# Engineering a nanobody against the Kremen protein 1 CUB domain

Target, the CUB domain of human Kremen protein 1: CGGNYSAMSSVVYSPDFPDTYATGRVCYWTIRVPGASHIHFSFPLFDIRDSADMVELLDGYTHRVLARFHGRSRPPLSFNVSLDFVILYFFSDRINQAQGFAVLYQAV

Starting nanobody: EVQLLESGGGEVQPGGSLRLSCAASGFPFSTNFMSWYRQAPGKQREWVSTIFLQGVTRYAESVKGRFTISRDNAKNTLYLQMSSLRAEDTAVYYCAANDPDYTATSTEDESSYAYWGQGTLVTVKP

This is the structural model for those sequences.
């Protein structure tokens, strides 16, 4: 699971969406839109159970964790990242399953 | 102000077809997920189907293979094409949209939907 995104905007779904995500997943997506000043993110849906399953956003250049979201620390509705290259990372443990997430990005 | 207006309900024979429409206004239609619900007389309202961004869809088992949800973003309209209708499909059908100012925690729970239409009655004759 995972993929590479270069469109100005798109939606990224958790694995198996719209079905519940499988246990034991490690997925990553690259979002790289050369020339963008920032990338806007929003989560129309975030159904991640507890803190064992998580979504991380990484700086695509340095791999520094910019944000980490899970059931006990849900994302804000939307936010901006002042980069043109971001990695979206998803981890699911062996037990908890939920519908997952939908994240919309738009480069500016 | 957000408005959702259903239409297309009516009486139909078993095995017949109807197409419901839901005209939407007052919110960013193309970036919201939307659902159909129905409520039969004396019963709780139940989830029927959800359409997500980029055409991803999900259906309740009771309607899978008979109903098709779709949307036309240019017209801000949600549709439900119903075929092979049965007496148990008799209900008031509602369209619903998530609140764009909140991140939903489920697509099947009514609590995830801030905006509801008035409903349109579908009667399948016995």
């Amino acid at each position: 699971c995972g993929g590479n995104y270069s469109a100005m905007s798109s939606v990224v779904y958790s694995p198996d969406f719209p079905d519940t995500y499988a246990t034991g997943r490690v997925c990553y997506w690259t979002i790289r839109v050369p020339g963008a000043s920032h990338i806007h993110f929003s989560f129309p849906l975030f159904d991640i159970r507890d803190s064992a399953d998580m979504v991380e956003l990484l700086d695509g250049y340095t791999h520094r964790v910019l944000a980490r979201f899970h059931g006990r620390s849900r994302p804000p509705l939307s936010f901006n990242v002042s980069l043109d290259f971001v990695i979206l990372y998803f981890f699911s443990d062996r037990i908890n399953q939920a519908q997952g997430f939908a994240v919309l990005y738009q480069a500016v | 102000e957000v408005q959702l207006l259903e239409s297309g309900g009516g009486e139909v024979q078993p095995g017949g077809s109807l197409r419901l429409s839901c005209a939407a206004s007052g919110f960013p239609f193309s970036t919201n997920f939307m659902s159909w619900y129905r409520q039969a007389p004396g019963k709780q309202r139940e989830w029927v189907s959800t359409i997500f961004l980029q055409g991803v869809t999900r259906y309740a088992e009771s309607v899978k293979g008979r109903f098709t949800i779709s949307r036309d973003n240019a017209k801000n309209t949600l549709y439900l094409q119903m075929s092979s209708l049965r007496a148990e499909d008799t209900a008031v059908y509602y369209c619903a949209a998530n609140d764009p100012d909140y991140t939903a925690t489920s697509t099947e729970d009514e609590s995830s939907y801030a905006y509801w239409g008035q409903g349109t009655l579908v009667t399948v004759k016995p």

The site has two main patches. The binder's CDR2 loop covers target Val11, Tyr13, Phe17 and Pro18, while CDR3 runs along the target loop from Phe43 to Phe46 and reaches Arg74 and Gln99. Numbering is sequential along each chain and follows no antibody scheme.

Every structure and binding outcome here comes from computational prediction, not measurement. Each round mutates the baseline, the best binder so far.

## Round 1

Basically, leucine in place of Gln54, valine in place of Thr105, serine in place of Thr107 and aspartate in place of Glu108 push predicted binding sharply downward. In the baseline, Gln54 rests on target Val11 and Thr107 hydrogen-bonds to target Gln99. The mutant cannot be placed reliably, leaving the cause open.

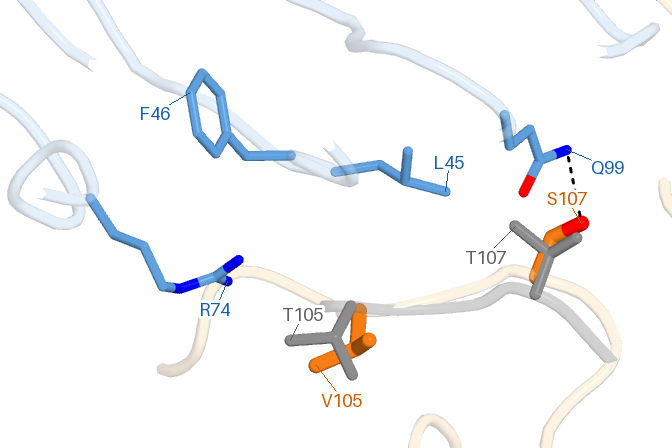
Binder Val105 and Ser107 (orange) replace threonines (gray), with target Leu45, Phe46, Arg74 and Gln99 in blue. Dashes in these pictures mark polar contacts in a single prediction; a bond that most other predictions lack is treated as absent in the text.

## Round 2

With valine in place of Phe33, serine in place of Gln54 and valine in place of Pro100, modelled binding gets much worse. Phe33 and Pro100 only graze the target, so they might matter through loop shape, but no dependable complex emerges to test this.

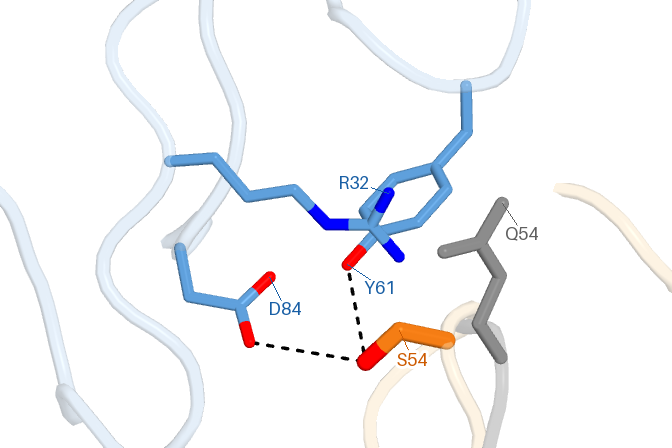
Serine replaces Gln54, with the old binder overlaid on the new pose and target Arg32, Tyr61 and Asp84 drawn.

## Round 3

Applied to this binder, glutamate in place of Gln54 and valine in place of Thr103 are predicted to be neutral. Glu54 adds hydrogen bonds to target Ser10 and the Val11 backbone. Val103, lacking a hydroxyl, trades a bond to the target's Phe43 backbone for contact with Leu77, and binder Thr107 loses its bond to target Gln99. Gains and losses may cancel.

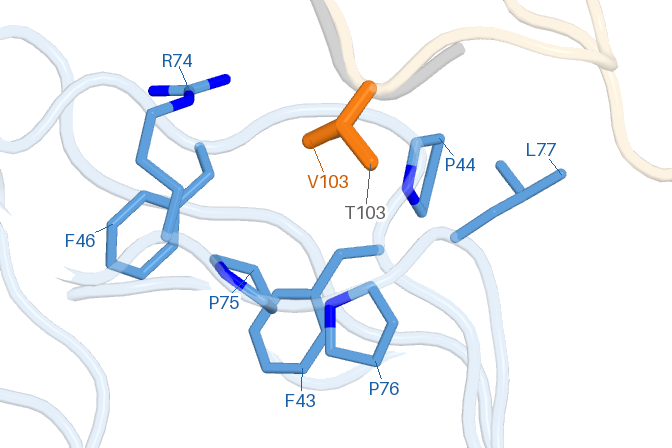
Valine replaces Thr103 beside target Phe43, Phe46, Arg74 and Leu77.

## Round 4

With tyrosine in place of Phe52, asparagine in place of Asp101 and valine in place of Thr103, binding would probably be improved. Tyr52 keeps an aromatic ring against target Phe17, contacts Pro18, and offers its hydroxyl to target Gln99. Val103 settles among target Phe43, Leu45, Phe46 and Leu77, while Asn101 stays peripheral. The new hydrogen bond is a plausible cause, though not isolated here. All three mutations enter the baseline.

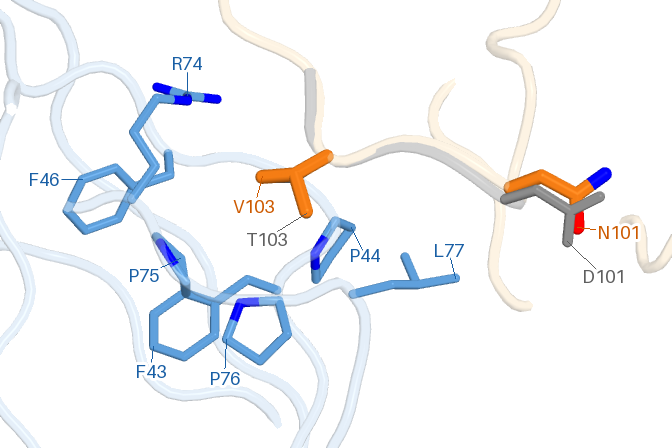
Binder Val103 and Asn101 replace threonine and aspartate near target Phe43, Phe46 and Leu77.

## Round 5

Predicted affinity with aspartate in place of Gln54 and threonine in place of Val103 stands below that of the baseline. The shorter Asp54 leaves target Ser10 and Val11 for Tyr13. Binder Leu53 loses its backbone bond to target Tyr13, and Val56 loses contact with target Tyr13 and Phe17. Thr103 recovers its bond to target Phe43, so a disturbed CDR2 seems the likelier cause.

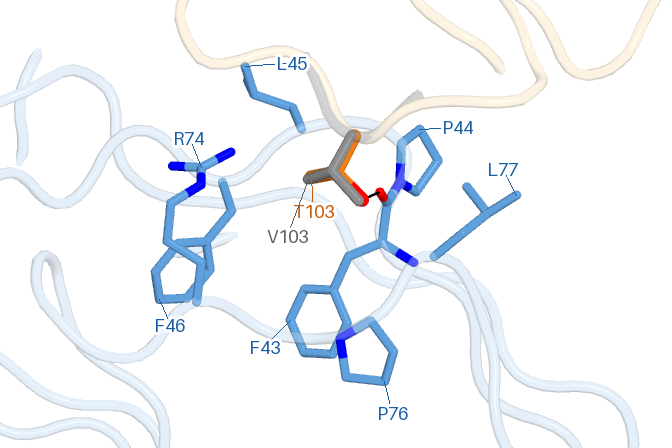
Threonine replaces Val103 beside target Phe43, Leu45, Phe46 and Leu77.

## Round 6

Valine in place of Gln54, isoleucine in place of Val56 and glutamine in place of Ala104: a far worse predicted binder. Ala104 pairs its backbone with those of target Pro44 and Phe46, an approach that may leave little room for glutamine. Val54 also cannot reproduce the side-chain bond to target Ser10. Without a trustworthy pose, both explanations remain conjecture.

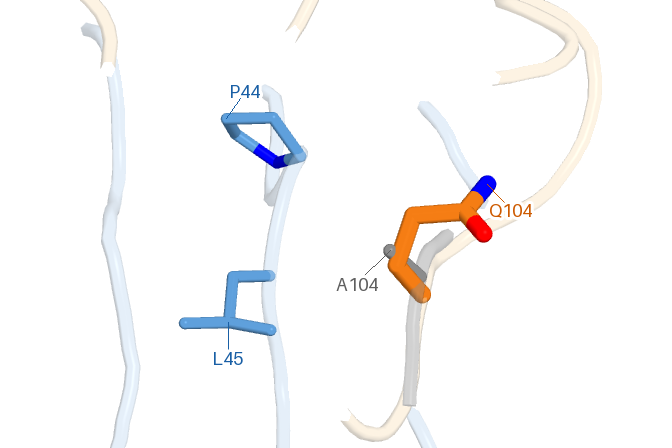
Glutamine replaces Ala104, with target Pro44 and Leu45 drawn.

## Round 7

Tryptophan in place of Tyr52, leucine in place of Asn101, isoleucine in place of Val103 and glutamine in place of Thr105 push computed binding steeply downward. No convincing complex forms. Larger side chains at 52 and 103 could crowd both patches, and tryptophan lacks the hydroxyl that reaches target Gln99.

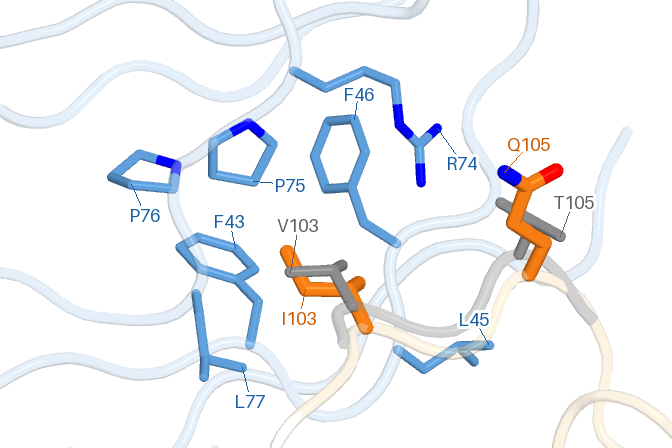
Binder Ile103 and Gln105 replace valine and threonine, with target Phe43, Phe46 and Arg74 drawn.

## Round 8

Now, when it comes to alanine in place of Leu53 and phenylalanine in place of Val56, predicted binding gets much worse. Leu53 ordinarily covers target Val11, and Val56 fits against target Tyr13, Phe17 and Pro18. Shrinking one and enlarging the other may spoil this nonpolar fit, although the mutant's placement is uncertain.

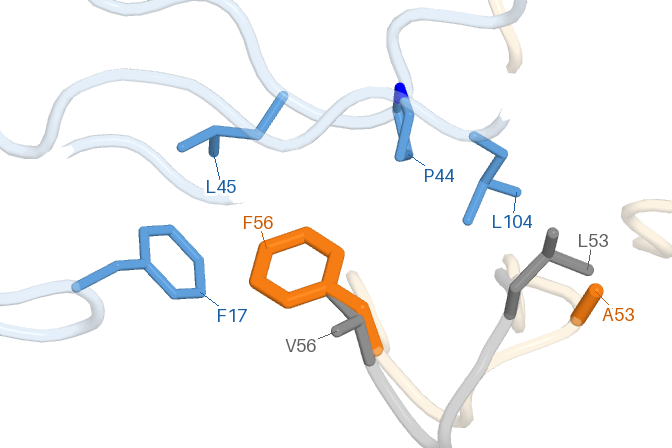
Binder Ala53 and Phe56 appear with the old binder overlaid on the new pose, alongside target Phe17, Pro44, Leu45 and Leu104.

## Round 9

Isoleucine in place of Tyr52 and phenylalanine in place of Pro100 are predicted to be highly detrimental. Ile52 still touches target Phe17 but gives up Pro18 and the Gln99 hydrogen bond, and binder Gln54 loses its bond to target Ser10. Phe100 hardly meets the target, so the contacts point toward the missing tyrosine.

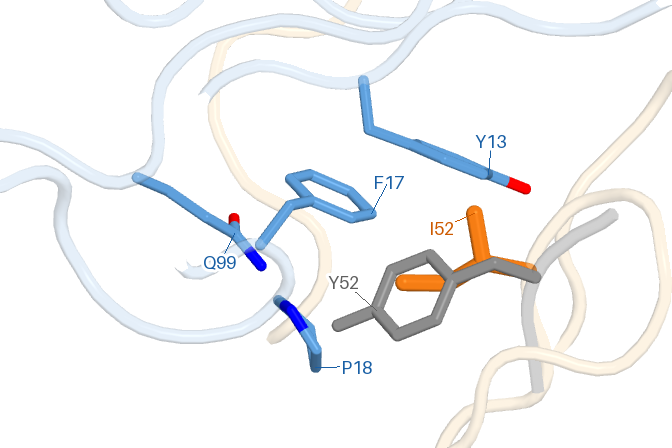
Isoleucine replaces Tyr52 near target Tyr13, Phe17, Pro18 and Gln99.

## Round 10

If the binder had leucine in place of Tyr52, valine in place of Leu53, isoleucine in place of Tyr102 and lysine in place of Thr105, binding would probably be severely compromised. Position 52 again loses its ring and hydroxyl, but four mutations and an unresolved pose prevent assigning blame.

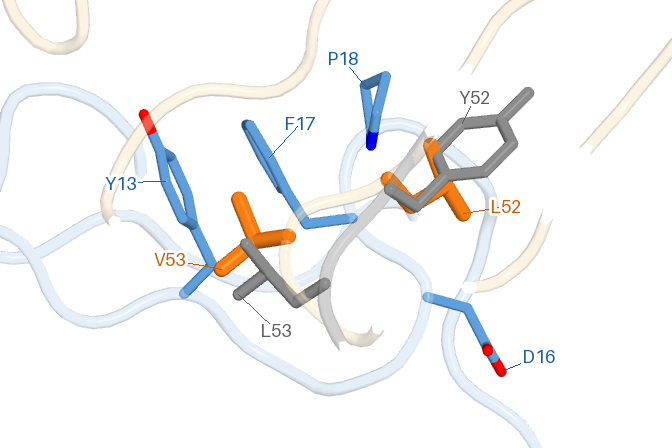
Binder Leu52 and Val53 appear with the old binder overlaid on the new pose, alongside target Tyr13, Phe17 and Pro18.

## Round 11

Expected affinity with aspartate in place of Asn101 and threonine in place of Val103 stands about level with the baseline. Thr103 exchanges contact with target Leu77 for the bond to the Phe43 backbone, apparently an even trade. This variant differs from the start only by Tyr52, which therefore seems to account for the gain in round 4.

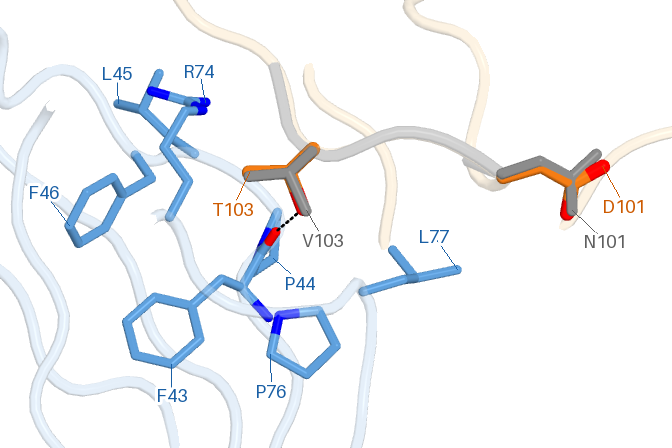
Binder Thr103 and Asp101 replace valine and asparagine near target Phe43, Phe46 and Leu77.

## Round 12

Isoleucine in place of Phe33, phenylalanine in place of both Arg58 and Asn101, and serine in place of Thr107: a much weaker binder, by prediction. In the baseline, Arg58 lies against target Pro18 and Thr107 against target Leu45. The mutant has no reliable pose, so its contacts cannot explain the drop.

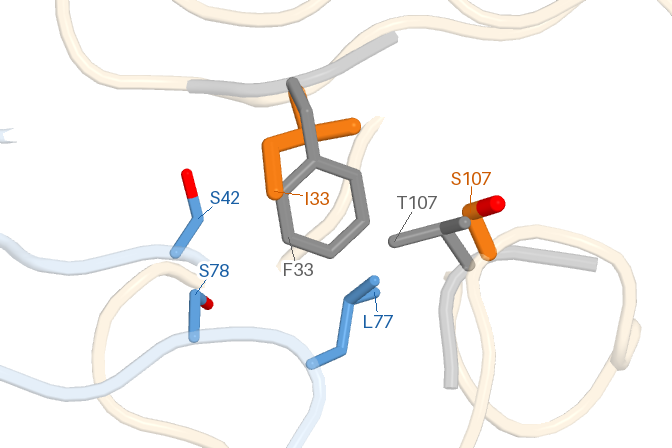
Binder Ile33 and Ser107 appear with the old binder overlaid on the new pose, alongside target Ser42, Leu77 and Ser78.

## Round 13

Aspartate in place of both Gly55 and Asn101, isoleucine in place of Val56 and asparagine in place of Pro100 leave predicted binding basically unmoved. Ile56 retains valine's contacts with target Tyr13, Phe17 and Pro18, and the other mutated residues contact little or nothing. This tolerance suggests that round 6 suffers mainly from Val54 or Gln104.

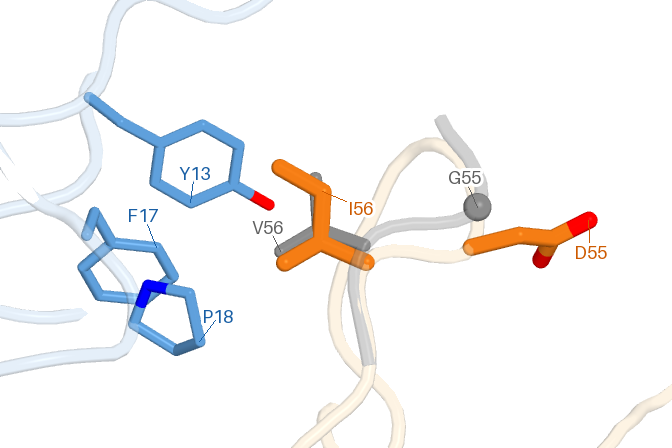
Binder Ile56 and Asp55 replace valine and glycine, with target Tyr13, Phe17 and Pro18 drawn.

## Round 14

When it comes to lysine in place of Arg58 and isoleucine in place of Tyr102, modelled binding gets better. Lys58 preserves the positive charge and the contact with target Pro18, while Ile102 only brushes target Phe43, Pro44 and Leu77. These contacts do not explain the gain. Both mutations join the baseline.

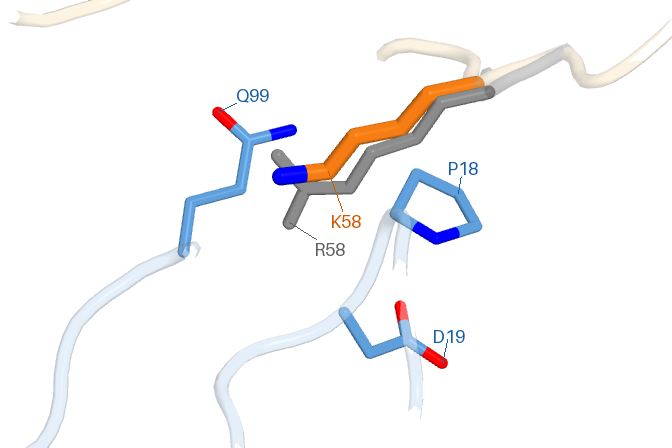
Lysine replaces Arg58, with target Pro18, Asp19 and Gln99 drawn.

## Round 15

Applied together, glutamate in place of Gln54, phenylalanine in place of Asn98, asparagine in place of Pro100 and serine in place of Thr107 are predicted to be beneficial. Where Asn98 has no lasting contact, Phe98 meets target Pro44, and aromatic rings generally pack well on proline. Glu54 keeps the bond to target Ser10, while Ser107 keeps that to target Gln99 but releases Leu45. No single mutation is isolated, and all four are carried forward.

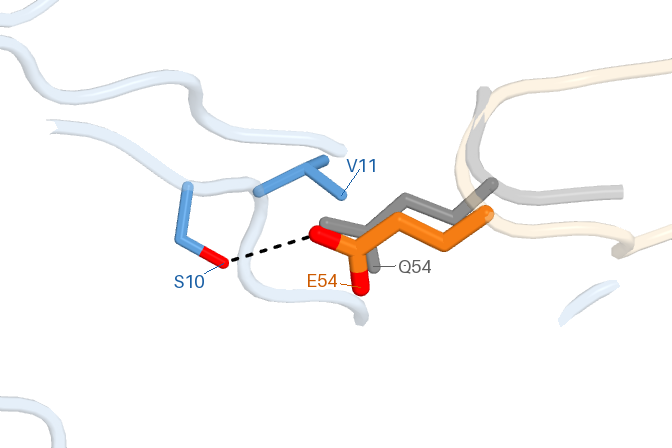
Glutamate replaces Gln54 beside target Ser10 and Val11.

## Round 16

With glutamine in place of Glu54, arginine in place of Lys58, proline in place of Asn100 and threonine in place of Val103, binding would probably be about unchanged, and the baseline stays. The first three preserve their contacts, and Thr103 bonds again to target Phe43. By elimination, Ile102 and either Phe98 or Ser107 may underlie the recent gains. However, Phe98 leaves target Pro44 here without evident cost, so that contact is a doubtful explanation.

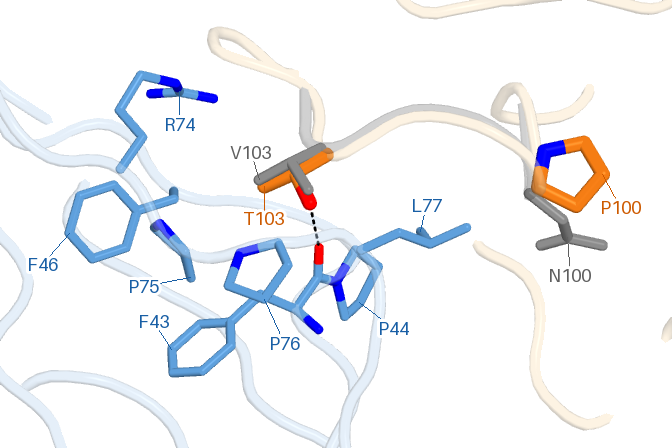
Binder Thr103 and Pro100 replace valine and asparagine near target Phe43, Phe46 and Leu77.

## The resulting design

The best design, from round 15, is predicted to bind far better than the start: EVQLLESGGGEVQPGGSLRLSCAASGFPFSTNFMSWYRQAPGKQREWVSTIYLEGVTKYAESVKGRFTISRDNAKNTLYLQMSSLRAEDTAVYYCAAFDNNIVATSSEDESSYAYWGQGTLVTVKP

It carries the mutations to Tyr52, Glu54, Lys58, Phe98, Asn100, Asn101, Ile102, Val103 and Ser107.

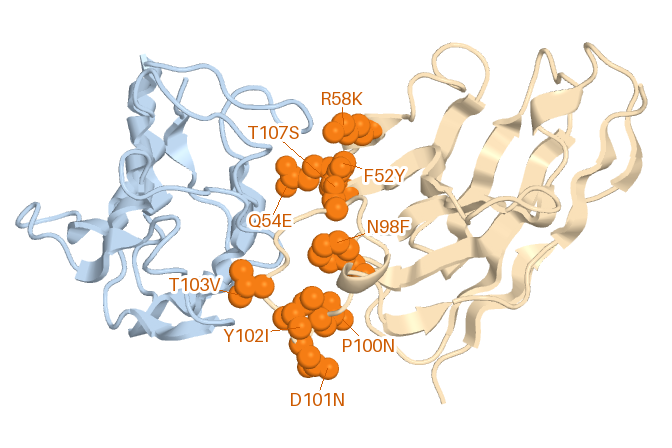
The final complex shows the target in pale blue, the binder in pale orange and mutated side chains as orange spheres.

## What the target wants

In CDR2, the predictions most clearly favor tyrosine at 52, with its ring on target Tyr13, Phe17 and Pro18 and its hydroxyl at Gln99. Around it, they favor leucine at 53, valine or isoleucine at 56, and lysine or arginine at 58. Position 54 suits glutamine or glutamate, which are polar and long enough to reach target Ser10.

In CDR3, they favor valine or threonine at 103 against target Phe43 and Phe46, alanine at 104 pairing with the target backbone, and a small hydroxyl side chain at 107 for target Gln99. Binder Phe98 and Ile102 accompany gains for less certain reasons.

The predictions argue against replacing Tyr52, shortening 53 or 54, and putting bulky residues at 56 or 104, though each warning comes from combined mutations.